# Tuning a minibinder against precorrin-2 dehydrogenase

Target, precorrin-2 dehydrogenase (possibly one domain of it): MAYFPFFVDIEGKRCLIAGGGTVAFRKALTLMDYGPDIVIVAPRVIPEMERLIKESRGKLTWRRREVKETDLATMDFVIAGTSDEEVNRRISNWCRERRIPVNVADQQEECSFIFPALIKDGDITVGISTGGNSPALARYLKKQLKDAIPKGLGSLAKQLGSYRDMVREKVDSLPVRRSIFRAMTEEGIRQGGFSGEQAEELIERMLAEHEK

Starting binder, 72 residues: GKQRTIKRTIVVQGRTYTVTQIIFEDEPKFEPPGFVVLEVTDEDGHHFFFPIDEDDTNVEELAADETRRRLQ

Predicted structure:
């Protein structure tokens, strides 16, 4: 099996989660930061899930019953997270017939996508997978990378993005633009971000250096 | 499934919050083992959840940072 690390925009997409236990709760909580509309289908949910649904402001809804095939009708992706392996396999078969991406809890061979170990800081996302070989190794790698990444890089990324158009308008030379972007990145990392004034001063300084 | 909880109190911007660390001790193959979540409850009973890593030791700081982010 080969899991290519696409970053897929799921904001506003519809997700079905079949199940109401700890597995379903973990998946729902992981996805909520990314803004999908989630439908939970289960006759019962753990108290934590019920509280999560109540505070979700409509992003999570609960169909209090067993899952049925018609539940897939409007879904963009599906998580089969019930405690019953046969039910989960049935959901997987329904999804495959419809070419709907499915994640099946603890049945890697039934999955068309996986949940990686995740680091998120604003728009910066790092996904870590060992291909299912070692969840413990994936956790170790996540900790090492998280400890190595300076805080505030998500905010810096947004600042750098906001100045790209200005640099491109002011500078025609591709090598000079590369130098400016590199210098802005290095300075921003060094001082933990910069103001718009500092960004403009850096650009002007770099332009003066290249005119020499 | 099995779970264990540890409660703490934090203060953010003059308000007191209860932080409940919920350690799910399930042993499934989904990774990583030991799912841990923080439930932060304000004085009025409103709450939110966010996950942390099993080996995070700075729970109060993590809860305070996330609470400040959500207040903005």

The site spans several helices and a loop. Target F25, L29 and L52 offer a hydrophobic surface, flanked by the charged R26, E48 and R51, while target R139, K142 and K146 form a basic patch. The binder lays its strands over the hydrophobic surface, with F24 and F49 in contact, and extends loops toward target D106 and the basic patch.

All structures and outcomes here are computed, not measured, with each effect drawn from a comparison of modelled interfaces. Every mutation is in the binder, and each candidate is built on, and compared with, the best design so far.

## The binder's central loop and nearby strands

Would you keep K29Q or drop it?

Prediction: Either way, binding hardly shifts, so K29 stays. This loop residue hydrogen-bonds to target D106 through its backbone, and glutamine does the same. A main-chain contact plausibly cares little about the side chain attached.

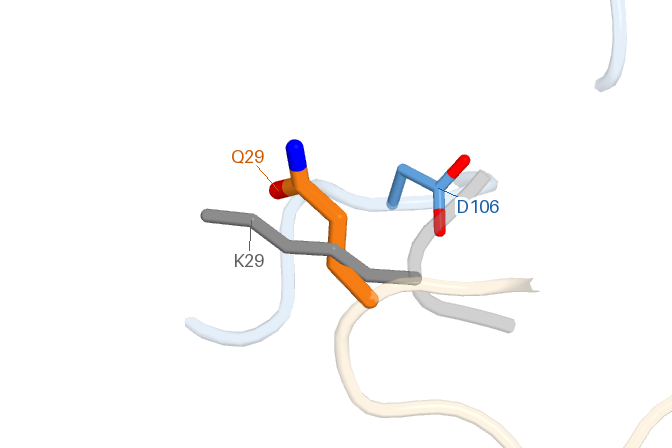
K29Q beside target D106, with the old side chain gray, the new one orange and target residues blue, as in all the close-ups. Each close-up shows one of several predicted models, with close polar atoms joined by dashes; the text goes by what most predictions agree on, which may be fewer bonds.

What does F50L do to predicted binding?

Prediction: Nothing notable, and the mutation is set aside. F50, on the fourth strand, only grazes target L29, and leucine makes no lasting contact. There seems to be little interface here to lose.

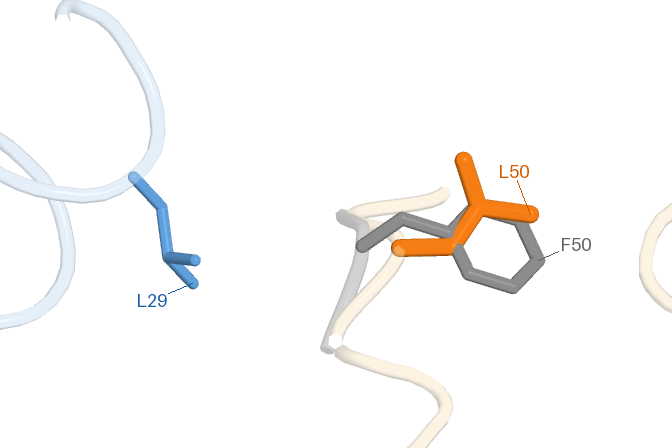
F50L with target L29.

True or false: P32D/P33D/D53F would outperform the best design so far in modelled binding.

Prediction: False, it would underperform. Among these loop residues, D32 lies against target A117 and A138, where proline had a backbone hydrogen bond to target R26 and contact with R139. D33 trades contact with target R139 for a salt bridge to K27. F53 rests on the lysines of the basic patch but cannot keep the salt bridges to target K142 and K146. The whole binder also shifts, so no single mutation can be blamed.

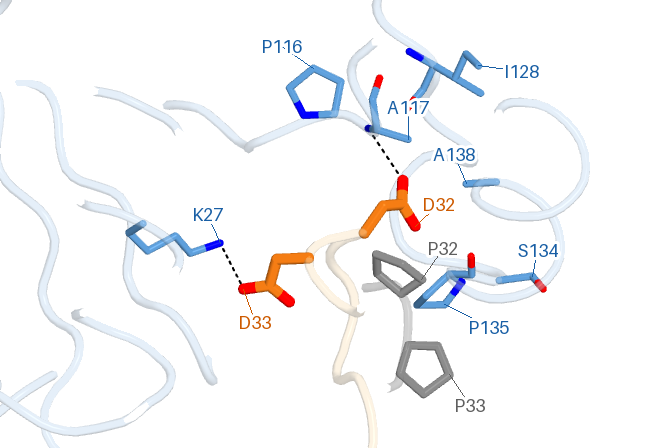
P32D and P33D among target residues including K27, A117 and A138.

How does F35Q compare with the best design so far in predicted affinity?

Prediction: It comes out ahead and is carried forward. The loop's F35 lies against target F25 and R26, whereas glutamine has no stable contact. Elsewhere, target R26 loses its hydrogen bond to the binder's P32 but gains packing from F24 and a salt bridge from D26. Removing the bulky ring may let the loop settle better, although the contacts at position 35 do not explain the gain.

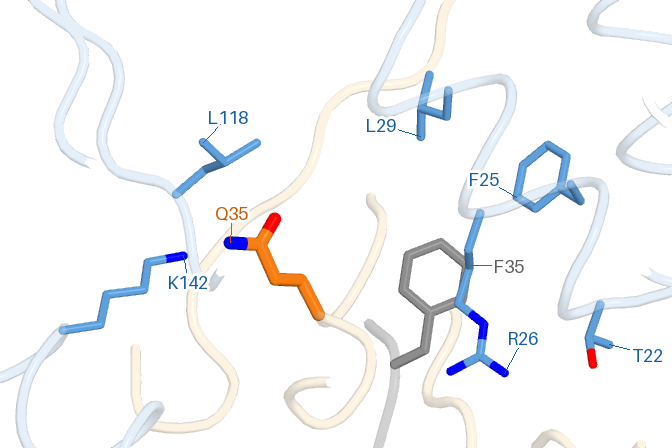
F35Q near target F25, R26 and L29.

Does D26M/F49Q/E54A help or hurt?

Prediction: It hurts binding badly and is discarded. In the loops, M26 gives up the salt bridge to target R26, and A54 the one to target R139. On the fourth strand, F49 nestles among target F25, L29, E48, R51 and L52. Glutamine hydrogen-bonds to target E48 and E55 but packs only against F25. Polar bonds are probably a poor exchange for a buried ring, though all three mutations may contribute.

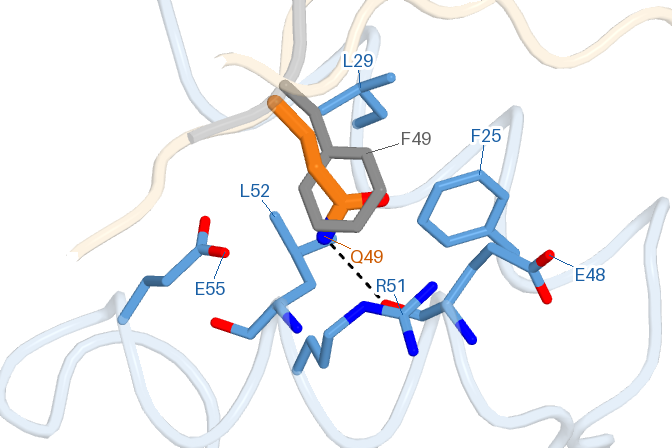
F49Q with target F25, L29, E48, R51, L52 and E55.

## Loops facing the target's basic residues

Is E54R one to keep or to drop?

Prediction: Drop it, since binding suffers. E54 lies along target R139 and forms a salt bridge with it. Arginine instead brings two positive charges together, a likely source of repulsion. The binder's F30 also loses contact with target I114.

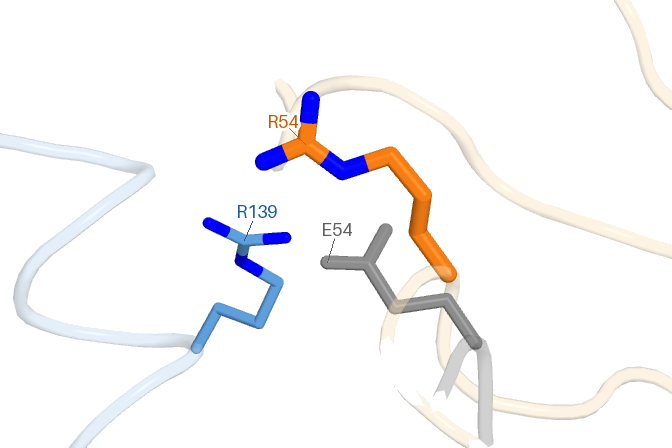
E54R facing target R139.

What does E54H do to modelled binding?

Prediction: It weakens binding, so E54 stays. Histidine still rests against target R139 but forms no salt bridge, and the binder's F30 again leaves target I114. Since a mostly neutral side chain also does worse, the glutamate's negative charge appears to matter in its own right.

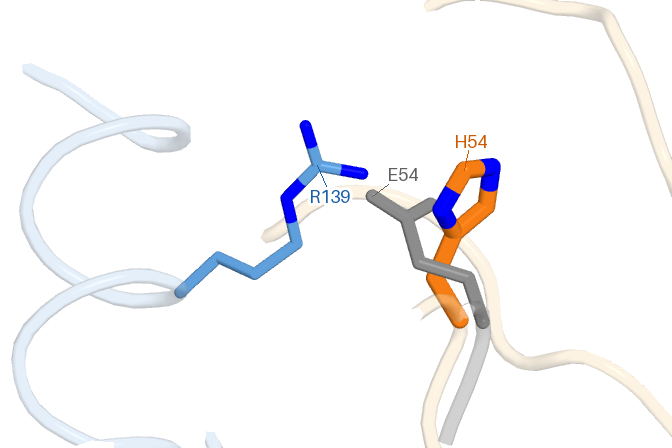
E54H facing target R139.

True or false: E31A would beat the best design so far in predicted binding.

Prediction: False, it would fall far behind. In the current model, the loop's E31 forms a salt bridge with target K27, hydrogen-bonds to target N103 and the F115 backbone, and packs against target I114 and F115. Alanine keeps none of this and merely brushes target D106 and P135. The binder's F30 and D26 lose contacts too, suggesting that this carboxylate anchors the surrounding loop.

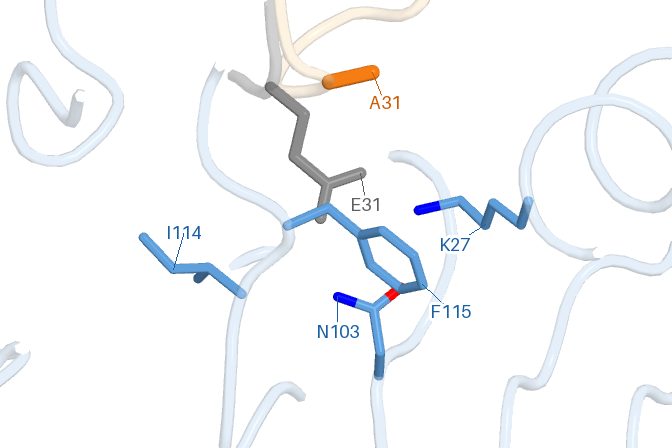
E31A with target K27, N103, I114 and F115.

Where does D55Q stand against the best design so far in predicted affinity?

Prediction: It is a close match and is not adopted. The loop's D55 hardly reaches target K143, while the longer glutamine rests against it. With no salt bridge at stake, the extra contact seems to count for little.

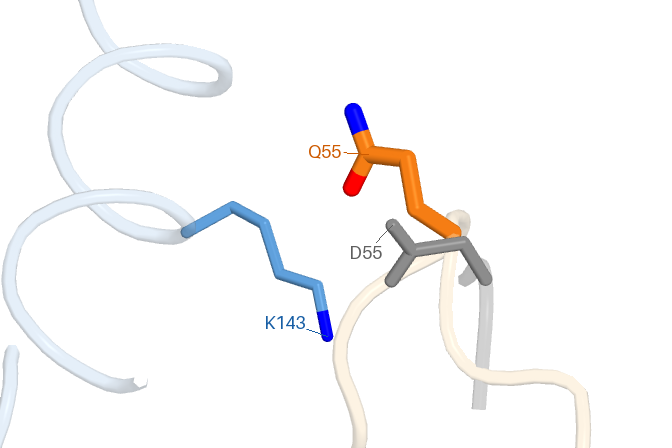
D55Q beside target K143.

Is D26E a help or a hindrance?

Prediction: Neither, so D26 remains. Aspartate forms a salt bridge with target R26, whereas the longer glutamate only skims target T22 and R26. That bridge is apparently dispensable, at least while the side chain stays acidic.

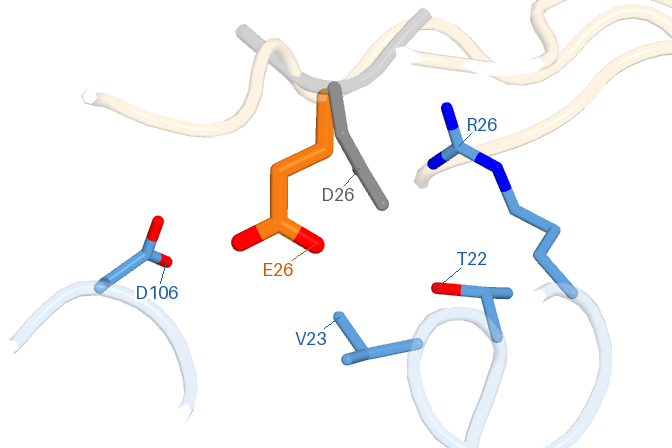
D26E with target T22, V23, R26 and D106.

Would you keep or drop P32E?

Prediction: Binding is much the same either way, and P32 stays. Proline now sits against target P116 and A117. Glutamate keeps the A117 contact and adds a salt bridge to target R139, but the binder's K29 loses its hydrogen bond to target D106, and E31 its packing on target F115. The gains and losses may simply cancel.

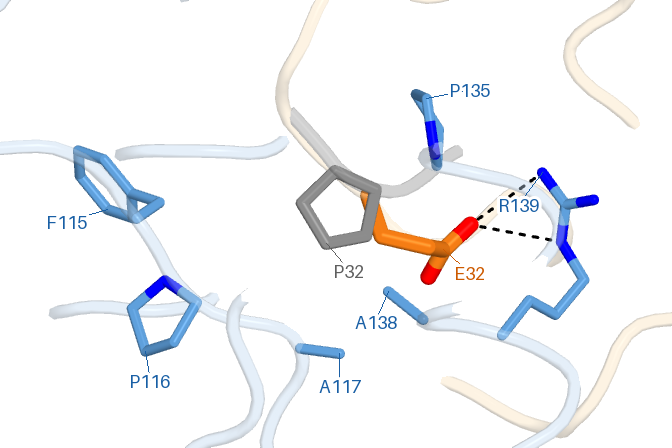
P32E among target residues including P116, A117 and R139.

## The loop between target D106 and R26

What does K29E/F30L/E39K do to predicted binding?

Prediction: It weakens binding sharply and is dropped. E29 leaves target D106 for a salt bridge with R139. The F30 ring lies among target D106, Q107, Q108, C111, I114 and G132, of which leucine retains only D106. On the third strand, K39 loses the salt bridge to target R51, as a charge reversal would suggest. The binder also moves, breaking E31's hydrogen bonds, so the damage cannot be divided among the mutations.

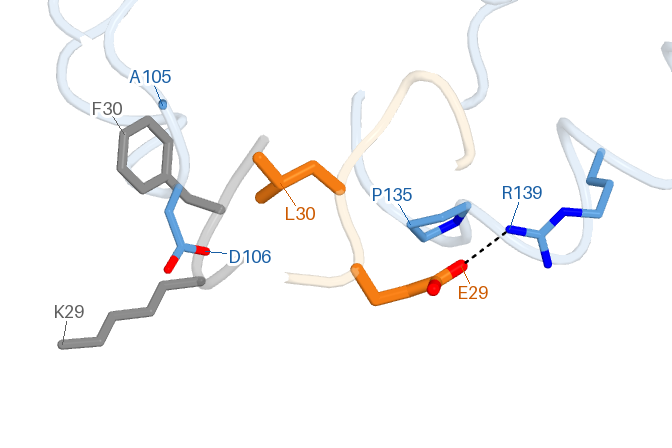
F30L and K29E near target D106, P135 and R139, with the old binder laid onto the new pose.

True or false: G34P would outperform the best design so far in modelled binding.

Prediction: True, and it is carried forward. Glycine scarcely meets target R26, while proline makes a backbone hydrogen bond to it. The neighbours join in: the binder's P33 packs against target R26, and Q35 hydrogen-bonds to that arginine and rests on target R139. Proline restricts the backbone, so it may hold this loop in a shape that fits the site.

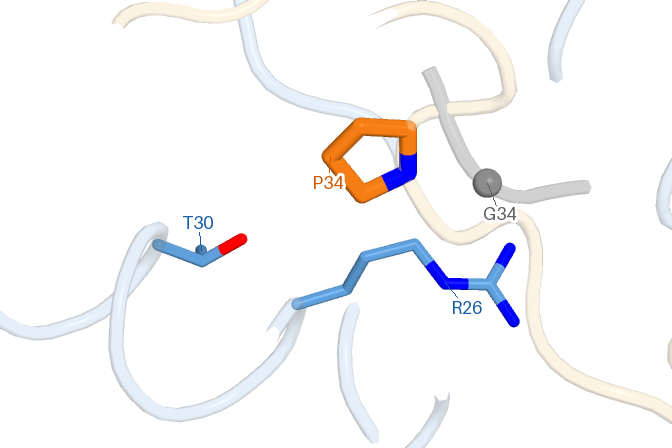
G34P beside target R26 and T30.

How does F30L/Q35L/D53E measure up to the best design so far in predicted affinity?

Prediction: It falls short and is set aside. L30 stays in the pocket but no longer reaches target C111 or I114. L35 keeps contact with target R139 but cannot hydrogen-bond to R26. E53 preserves the salt bridges to target K142 and K146. The two leucines are the likelier culprits, though neither is tested alone.

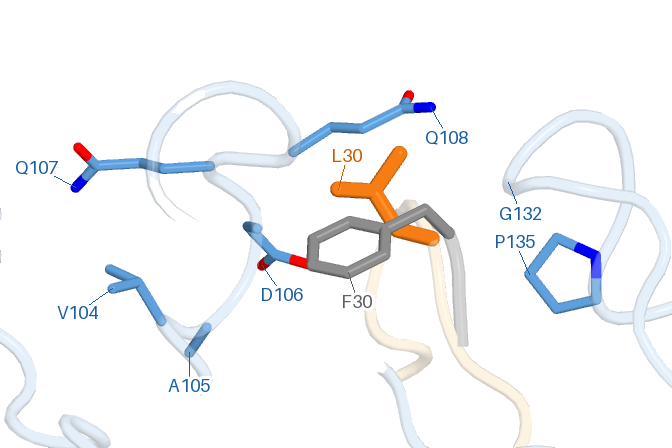
F30L among target residues including D106, Q107, Q108 and G132.

Does P33D help or hurt?

Prediction: Neither, and the best design so far is unchanged. Aspartate keeps proline's contact with target R26 and adds a salt bridge to target K27. The binder's E27 also pairs with target R139, while D53 loses its bridge to target K142. New ion pairs need not bring a net gain, perhaps because charged groups must shed water to form them.

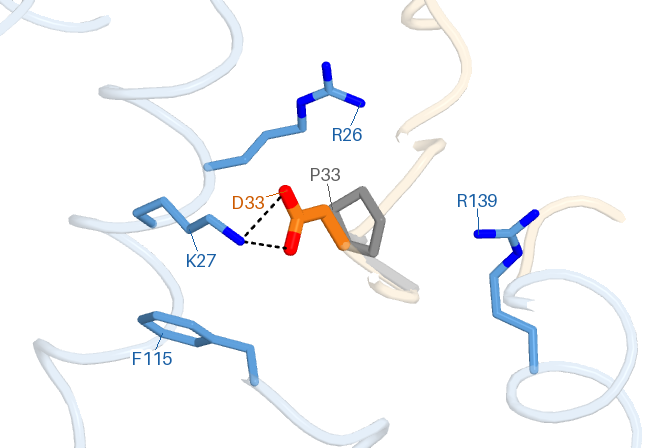
P33D with target R26, K27, F115 and R139.

Should Q3I/E31D/P33D be kept or dropped?

Prediction: Keep it, as binding improves, and all three mutations go forward. On the first strand, I3 exchanges a hydrogen bond to target E48 for packing against T22. D31, though shorter, preserves the glutamate's contacts with target K27, N103, I114 and F115. D33 again pairs with target K27, and the binder's D26 gains hydrogen bonds to target T22 and R26. P33D alone is a tie, so the gain presumably needs one or both of the other mutations.

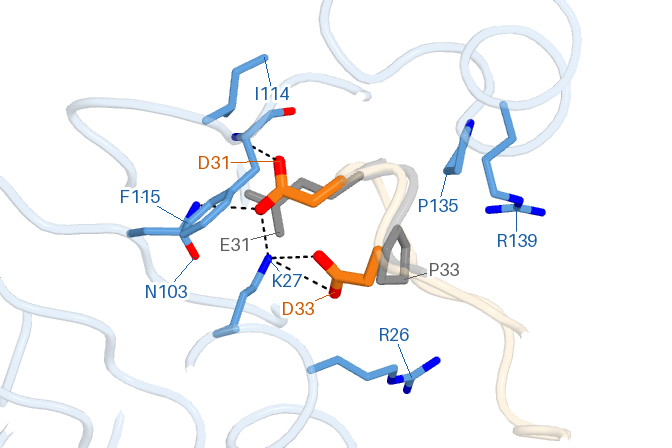
E31D and P33D among target residues including R26, K27, N103, I114 and F115.

## Around target R139

What effect does D53Q have on predicted binding?

Prediction: Binding holds steady, and D53 stays. Glutamine loses the salt bridge to target K146, keeps contact with target K143 and gains a hydrogen bond to the backbone of target R139. That bond may make up for the missing charge.

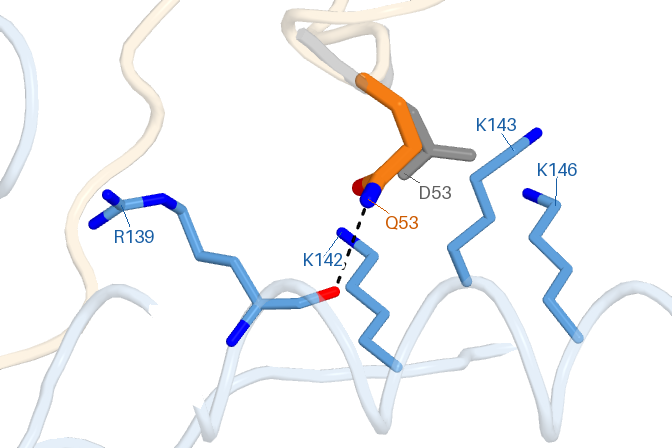
D53Q with target R139, K142, K143 and K146.

True or false: P34D/E39L/E54P would surpass the best design so far in modelled binding.

Prediction: False, it would do worse. D34 retains the backbone hydrogen bond to target R26, though the binder's Q35 switches its own bond from that arginine to target R139. L39 still touches target R51 but has no charge to pair with it, and P54 loses target R139 altogether. That last loss fits the earlier results at position 54, but the three effects are not separated.

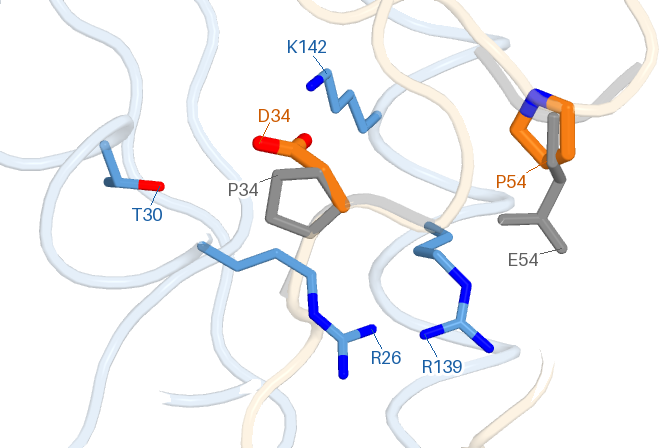
P34D and E54P with target R26, T30, R139 and K142.

## The best design overall

The best design carries Q3I/E31D/P33D/G34P/F35Q. Its interface is modelled with confidence, and it is predicted to bind far better than the start.

Final binder: GKIRTIKRTIVVQGRTYTVTQIIFEDEPKFDPDPQVVLEVTDEDGHHFFFPIDEDDTNVEELAADETRRRLQ

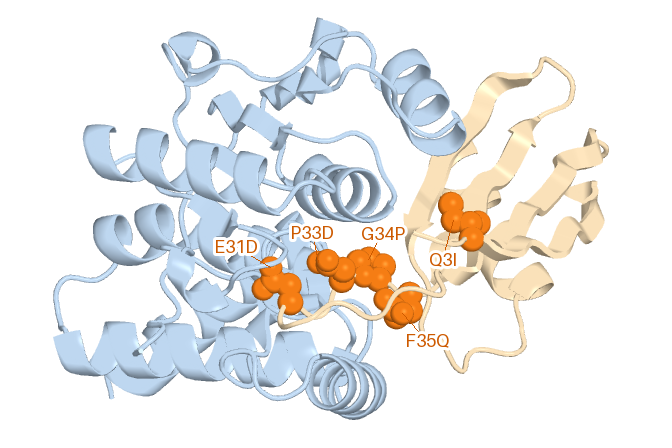
The final complex, with the target pale blue, the binder pale orange and the side chains that differ from the start as orange spheres.

## What this target wants from a binder

The predictions favor two acidic anchors. Binder position 31 needs a carboxylate, from aspartate or glutamate, to meet target K27, N103 and the F115 backbone. Position 54 does best with glutamate against target R139. Avoid alanine at 31 and arginine or histidine at 54.

They also favor proline at binder position 34 and glutamine rather than phenylalanine at 35, which together engage target R26. Isoleucine at 3 and aspartate at 33 belong to the best design, without evidence that either helps alone.

The binder's F30 fills the pocket between target D106 and I114, F49 covers target F25, L29 and L52, and E39 pairs with target R51. Every candidate that replaces one of them has weaker predicted binding, but always alongside other mutations, so keeping the two rings and the acid is prudent rather than proven.

Binder positions 26, 29, 32, 50, 53 and 55 tolerate the single substitutions tried. Overall, the predictions favor preserving the anchors and shaping the loop between them over simply adding salt bridges.